The target was a Spo0E-like sporulation regulatory protein from Paenibacillaceae, or possibly one domain of it. Its binding site was a largely helical surface, with hydrophobic side chains along the middle and polar ones around them.

Target sequence: MTQFDVGLVHRLADQMEGLALDIKKHVNSPNELNEDVKRMTSILNSFQTLTQASNSGTNPIAKENDVR

Starting design, an 88-residue minibinder: SDELDAQLSDLQTRRLIADAFDIAAIVLKRIGRAFEKRNGRLSRSEMEAIAQDEMDRHPYVTAHSRVRRLLDHWLSMIINIAANLAAN

Structure prediction before any mutation:
């Protein structure tokens, strides 16, 4: 086994650096800071899902159209 | 405890949130560096040790319960991402 996907780590780090600038700009704006926190959480959740999908490629109960 | 210490200012809390974000970024970079050093052999408990070591370096941030909970949430997701990458 050679090397894990360093490119994915770098892409995540780049997105986190962009959010760091937004968070610093919004230190005096509580509502906008809260939105930055939500955005950080959403980005991490998306990367978690992306990396998790290859480990569980089977959907036990297929609901192709969800609540839309 | 002191009245001032019991009521953190809005600015202090917001600065601690920014510090928590920086801690999360440092942990991700440290995990990536450890992966490179060990040719991709890094266990989940080693990743957790890296996160705990970095949190221990910032006691003022981790002592704030709301900020600590946010940081713990972010670090849990970062470790899940890294562990999933290590499994491949």

All structures and outcomes described here were predicted by a model, and none was measured in an experiment.

The binder met the target mainly through two helices. From helix 1, Phe21 lay against the target's Leu19, Ala20, Ile23 and Met40, while from helix 4, Trp74 and Ile81 covered a stretch of the target between Val37 and Gln48. Each variant was made from the best design so far, called the reference, and compared with it. The starting design was the first reference.

The swap M77L, in helix 4, raised predicted affinity. Methionine had reached the target's Thr41, Leu44 and Asn45, whereas leucine touched only Leu44. The shorter side chain may have kept the useful hydrophobic contact without pressing nonpolar atoms against its polar neighbours. This variant became the reference.

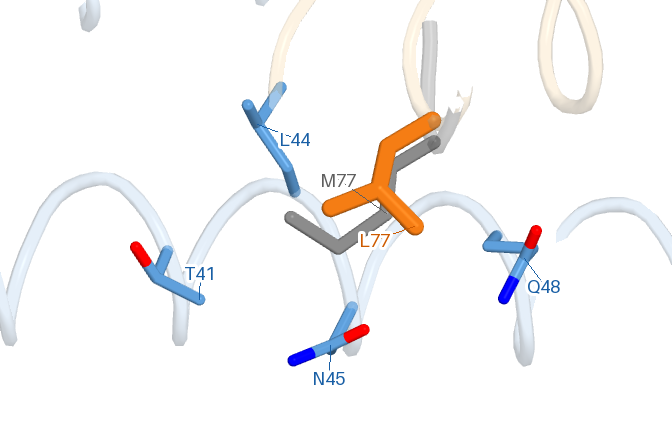
M77L beside target Thr41, Leu44, Asn45 and Gln48, with the old side chain in gray, the new one in orange and target residues in blue. Each close-up shows one of several predicted models, with close polar atoms joined by dashes; the text follows the consensus of the predictions, so the two can differ.

With D22F in helix 1, the binder was predicted to bind more weakly. Asp22 had formed a salt bridge with the target's Lys24, and phenylalanine rested on target Ala20 instead. Contacts gained elsewhere, including a hydrogen bond from binder Asn88 to target Ser54, apparently did not repay the loss of the charge pair. Aspartate was retained.

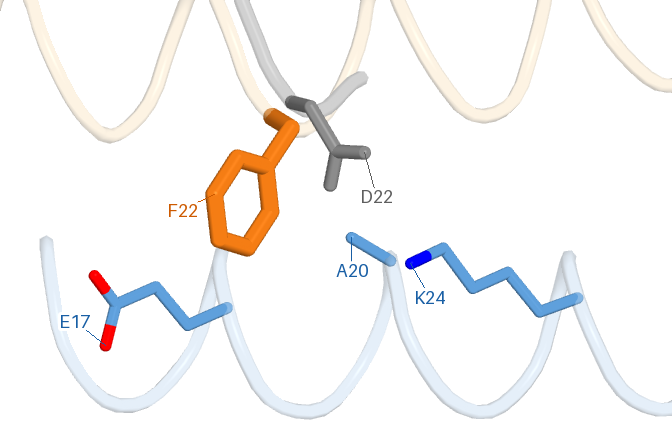
D22F with the target's Glu17, Ala20 and Lys24.

L28I, also in helix 1, left predicted affinity about the same. Isoleucine preserved leucine's contacts with the target's Val9, Leu12 and Ala13 and added Met16. The two isomers seemed to cover this hydrophobic patch similarly well, and the reference kept Leu28.

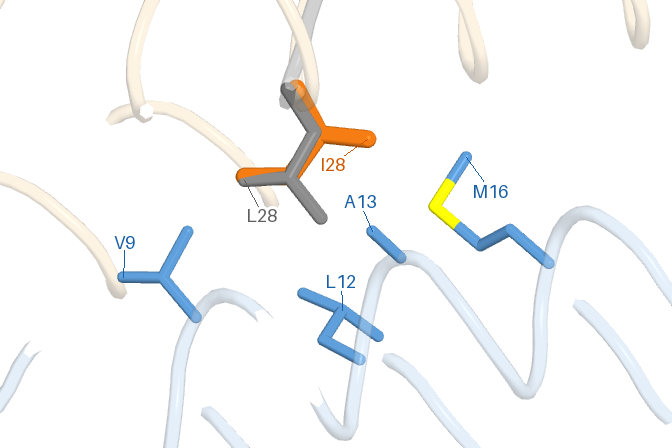
L28I among target residues Val9, Leu12, Ala13 and Met16.

The helix 1 variant A25V was predicted to bind far more tightly. Alanine had touched the target's Met16, and valine extended that contact to Glu17. Elsewhere, binder Ile17 met target Leu33 and binder Phe21 met target Asp36, although binder Leu85 left target Phe4. Valine's extra methyl groups probably filled space that alanine had left empty between the helices. The swap was carried forward alongside M77L.

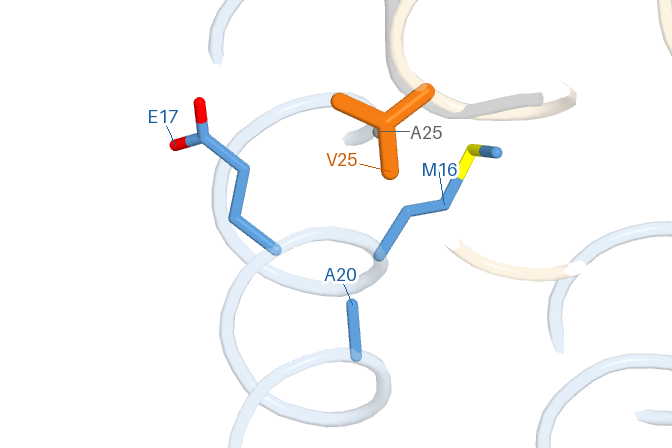
A25V facing Met16, Glu17 and Ala20 of the target.

One position earlier, A24M made predicted affinity far lower. Ala24 had only grazed the target's Met16, while methionine lay against both Met16 and Met40. The binder's Ile17, Phe21 and Lys29, however, lost their contacts with target Leu33, Asp36 and Glu17, respectively. A long side chain here may have acted as a wedge, making its own contacts at the expense of the rest of helix 1. Ala24 stayed.

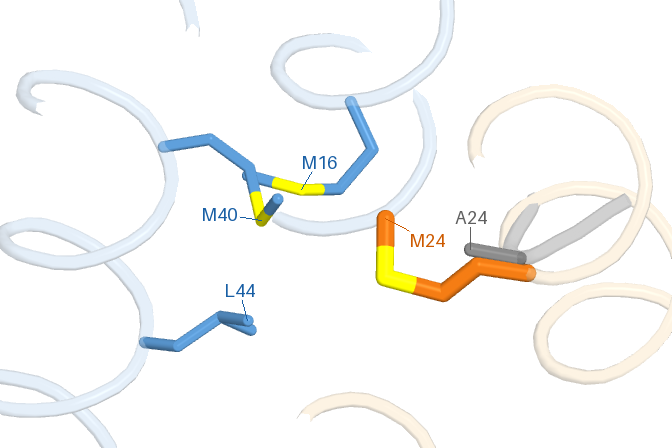
A24M with target Met16, Met40 and Leu44.

Predicted affinity was lower with L28F. The aromatic ring touched the same target residues as leucine did in this reference: Val9, Leu12, Ala13 and Met16. Other helix 1 contacts fell away, among them binder Phe21 with target Val37 and binder Val25 with target Glu17. The patch appeared to suit an aliphatic side chain better than a larger, rigid ring, and the swap was dropped.

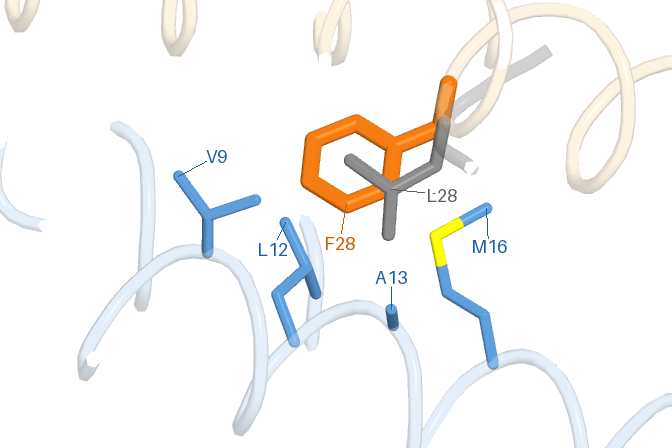
L28F against the target's Val9, Leu12, Ala13 and Met16.

In helix 4, N80Y gave a variant predicted to bind far more weakly. Asn80 had rested against the target's Gln48 and hydrogen-bonded to it. Tyrosine still touched Gln48 but made its hydrogen bond to target Gln52, and the binder's Phe21 and Val25 lost some contacts. The new bond was evidently no substitute for the original arrangement, perhaps because the ring shifted the binder's seating. The reference was unchanged.

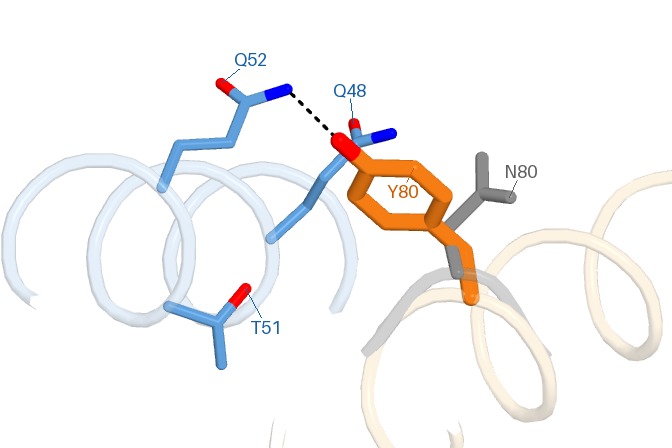
N80Y near target Gln48, Thr51 and Gln52.

F21W, in the middle of helix 1, lowered predicted affinity. Tryptophan kept the target's Leu19, Ala20, Ile23 and Met40, exchanged Asp36 and Val37 for Met16 and Leu44, and hydrogen-bonded to the backbone of Met16. Meanwhile, binder Trp74 lost target Val37 and binder Ile81 lost target Leu12. The larger ring may have disturbed the fit of helix 4, so that a local gain became an overall loss. Phe21 remained.

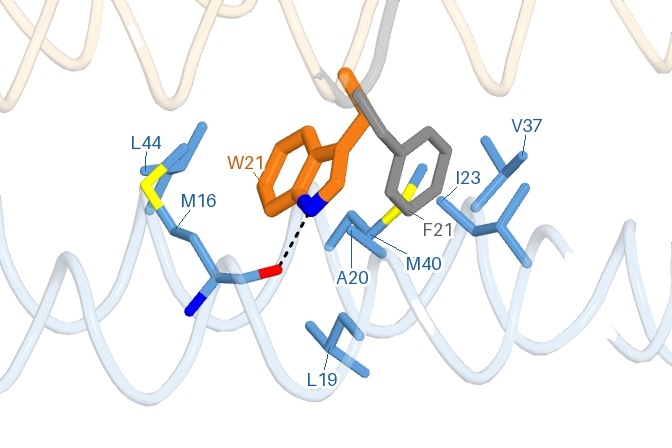
F21W with target residues Met16, Leu19, Ala20, Ile23, Val37, Met40 and Leu44.

The V25S variant was predicted to bind more weakly. Where valine had sat against the target's Met16 and Glu17, the smaller, polar serine scarcely reached Met16. Together with the earlier comparison against alanine, this suggested that position 25 needed enough nonpolar bulk to span the gap. Valine was kept.

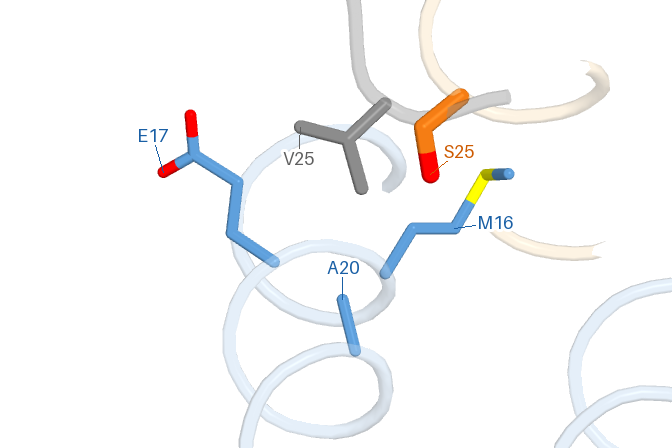
V25S opposite the target's Met16, Glu17 and Ala20.

Made together, L28V in helix 1 and L85V in helix 4 produced no clear change in predicted affinity. Val28 held on to the target's Leu12, Ala13 and Met16 but lost Val9. Position 85 moved from target Thr51 to Asp5 and Val9, and binder Phe35 traded target Phe4 for Val9. The contacts seemed to have been redistributed without net benefit, though the effect of each swap could not be separated. Neither was adopted.

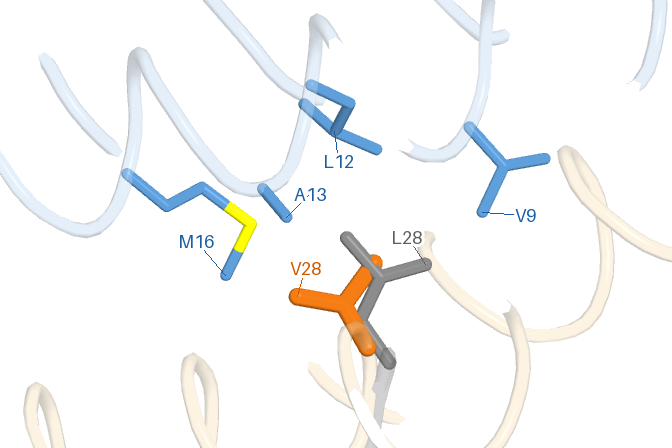
L28V with target Val9, Leu12, Ala13 and Met16.

Near the start of helix 1, L4F left predicted affinity essentially level. Leucine had only brushed the target's Asn34, and phenylalanine reached target Val37. That residue was already in contact with the binder, which may explain why a further contact from the periphery added little. The reference kept Leu4.

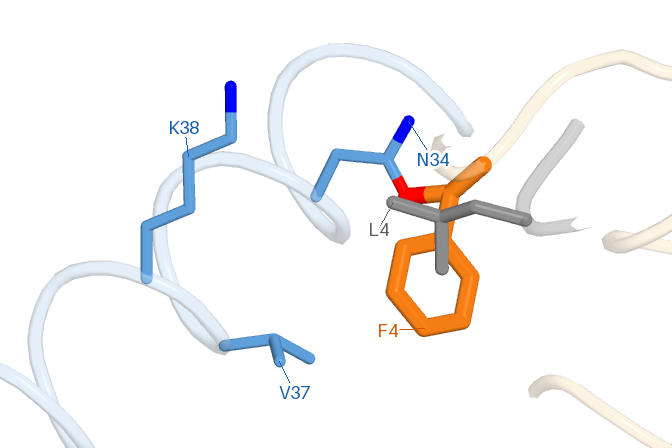
L4F beside Asn34, Val37 and Lys38 of the target.

With N80L, predicted affinity was lower. Leucine, similar to asparagine in shape, stayed against the target's Gln48, but its side chain could not form a hydrogen bond. Both replacements at position 80 had thus lost the bond to Gln48 and fared worse, suggesting that a small polar partner suited this glutamine. Asn80 was retained.

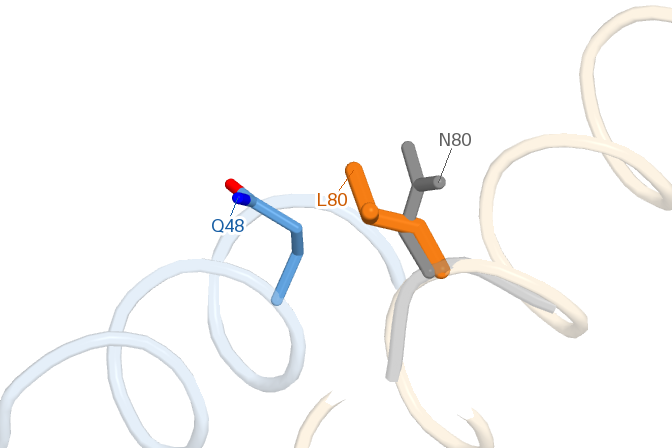
N80L next to the target's Gln48.

A variant combining F35M in helix 1 with L77G in helix 4 was predicted to bind more tightly. Met35 touched the target's Phe4, as phenylalanine had, while Gly77 all but gave up leucine's contact with target Leu44. Binder Phe21 shifted from target Asp36 and Val37 to Met16, binder Leu85 gained target Leu8, and binder Ile17 lost target Leu33. Less bulk may have let the helices settle differently, but the contacts offered no clear explanation, and neither swap alone could be credited. Both entered the reference.

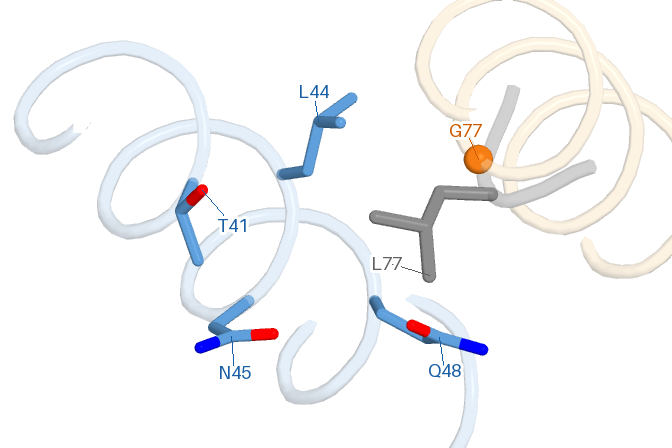
L77G with the target's Thr41, Leu44, Asn45 and Gln48.

Predicted affinity fell sharply with I78F in helix 4. Isoleucine had touched the target's Met16, and phenylalanine reached both Met16 and Leu44. Farther along the helix, binder Asn84 lost its contact and hydrogen bond with target Thr51. As at position 24, added bulk facing Met16 may have pushed other parts of the interface apart. Ile78 stayed in place.

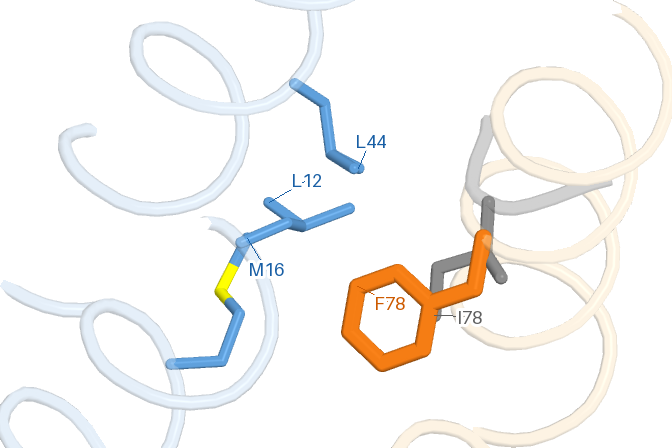
I78F among target Leu12, Met16 and Leu44.

G77M, which restored the starting residue, gave a binder predicted to bind more weakly. Glycine had hardly met the target's Leu44, whereas methionine again touched Thr41, Leu44 and Asn45. Hydrogen bonds also returned from binder Trp74 to target Thr41 and from binder Asn80 to target Gln48, so the contacts did not explain the decline. Methionine had now fared worse than both leucine and glycine, possibly because its long side chain was costly to accommodate. Gly77 was kept.

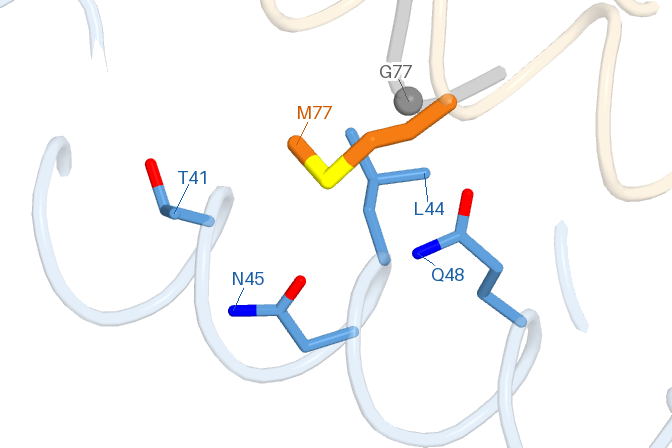
G77M beside target residues Thr41, Leu44, Asn45 and Gln48.

The helix 1 swap L11H made little difference to predicted affinity. Leucine's hydrophobic contact with the target's Val27 gave way to a hydrogen bond between histidine and target Asn28. At this loop, one kind of interaction seemed roughly as useful as the other, and Leu11 remained.

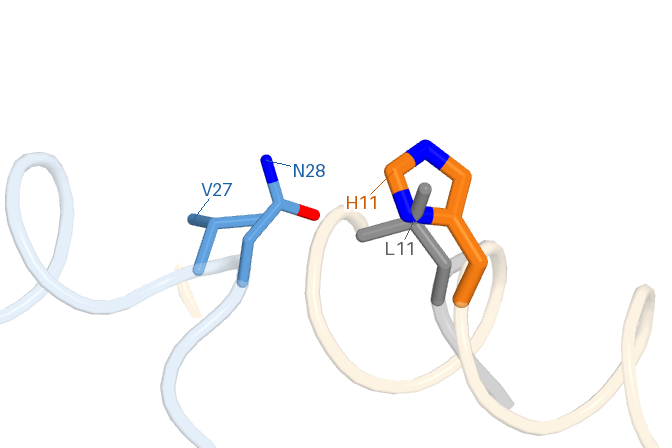
L11H with the target's Val27 and Asn28.

The F21H variant was predicted to bind about as tightly as the reference. Histidine reproduced phenylalanine's contacts with the target's Met16, Leu19, Ala20, Ile23 and Met40. Set beside the tryptophan result, this suggested that the size of the ring mattered more here than its hydrophobicity. The swap was not carried forward.

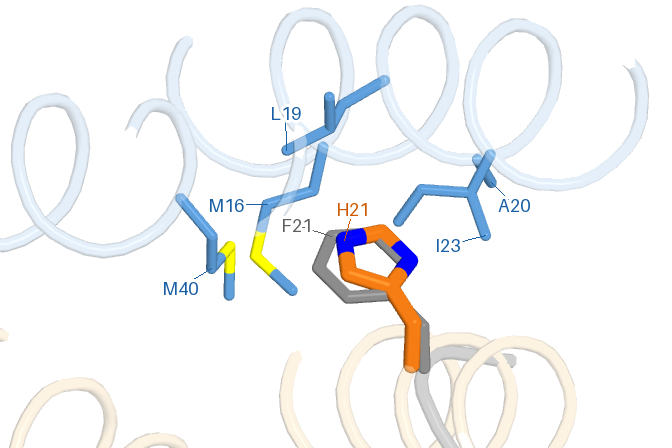
F21H among the target's Met16, Leu19, Ala20, Ile23 and Met40.

Pairing G32Y with M35Y in helix 1 lowered predicted affinity. Gly32 had made only glancing contact with the target's Val9, whereas Tyr32 lay against Val6, Val9 and His10 and hydrogen-bonded to that histidine. Tyr35 kept methionine's contact with target Phe4, but binder Glu36 lost target Val6. Two large rings a turn apart may have crowded this end of the helix, although neither could be blamed individually. Both swaps were set aside.

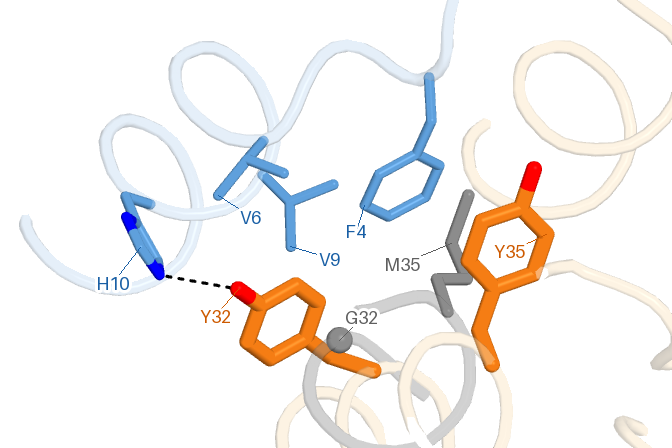
G32Y and M35Y with target Phe4, Val6, Val9 and His10.

The best design overall was the reference established by F35M and L77G. It differed from the start by A25V, F35M and M77G, and it was predicted to bind far more tightly, with a confidently modelled interface.

Final sequence: SDELDAQLSDLQTRRLIADAFDIAVIVLKRIGRAMEKRNGRLSRSEMEAIAQDEMDRHPYVTAHSRVRRLLDHWLSGIINIAANLAAN

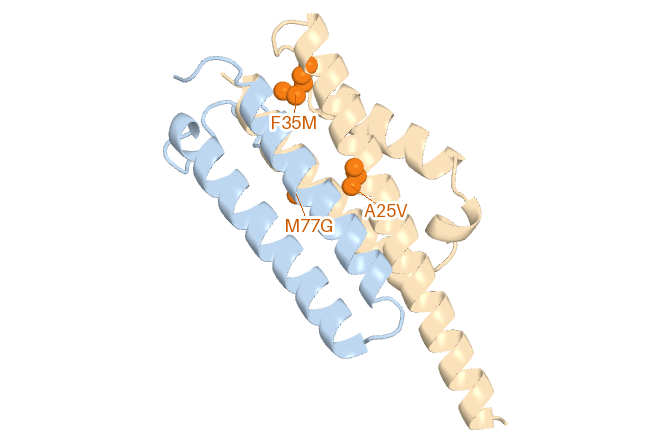
The whole final complex, with the target in pale blue, the binder in pale orange and the side chains that differ from the start as orange spheres.

Against this target, the predictions favored a closely fitted hydrophobic core around its Met16, Met40 and Leu44. On binder helix 1, that meant a single ring at position 21, either phenylalanine or histidine, along with a small alanine at 24, valine rather than alanine or serine at 25, and leucine or isoleucine at 28. On helix 4, it meant isoleucine at 78 and something shorter than methionine at 77, with the best result coming from Gly77 paired with Met35. The binder's Leu70, Trp74 and Ile81 also lined the core, though they were never varied.

Around that core, the predictions favored polar partners: binder Asp22 for target Lys24, and Asn80 near target Gln48. The final model also paired the binder's Arg14, Lys29 and Asn84 with the target's Val27 backbone, Glu17 and Thr51, respectively, while binder positions 4 and 11 tolerated change. The swaps to avoid were those that replaced Asp22 or Asn80 with hydrophobic or aromatic residues, enlarged positions 21, 24, 28 or 78, or placed tyrosines at both 32 and 35. Such side chains often made new contacts of their own while predicted affinity fell.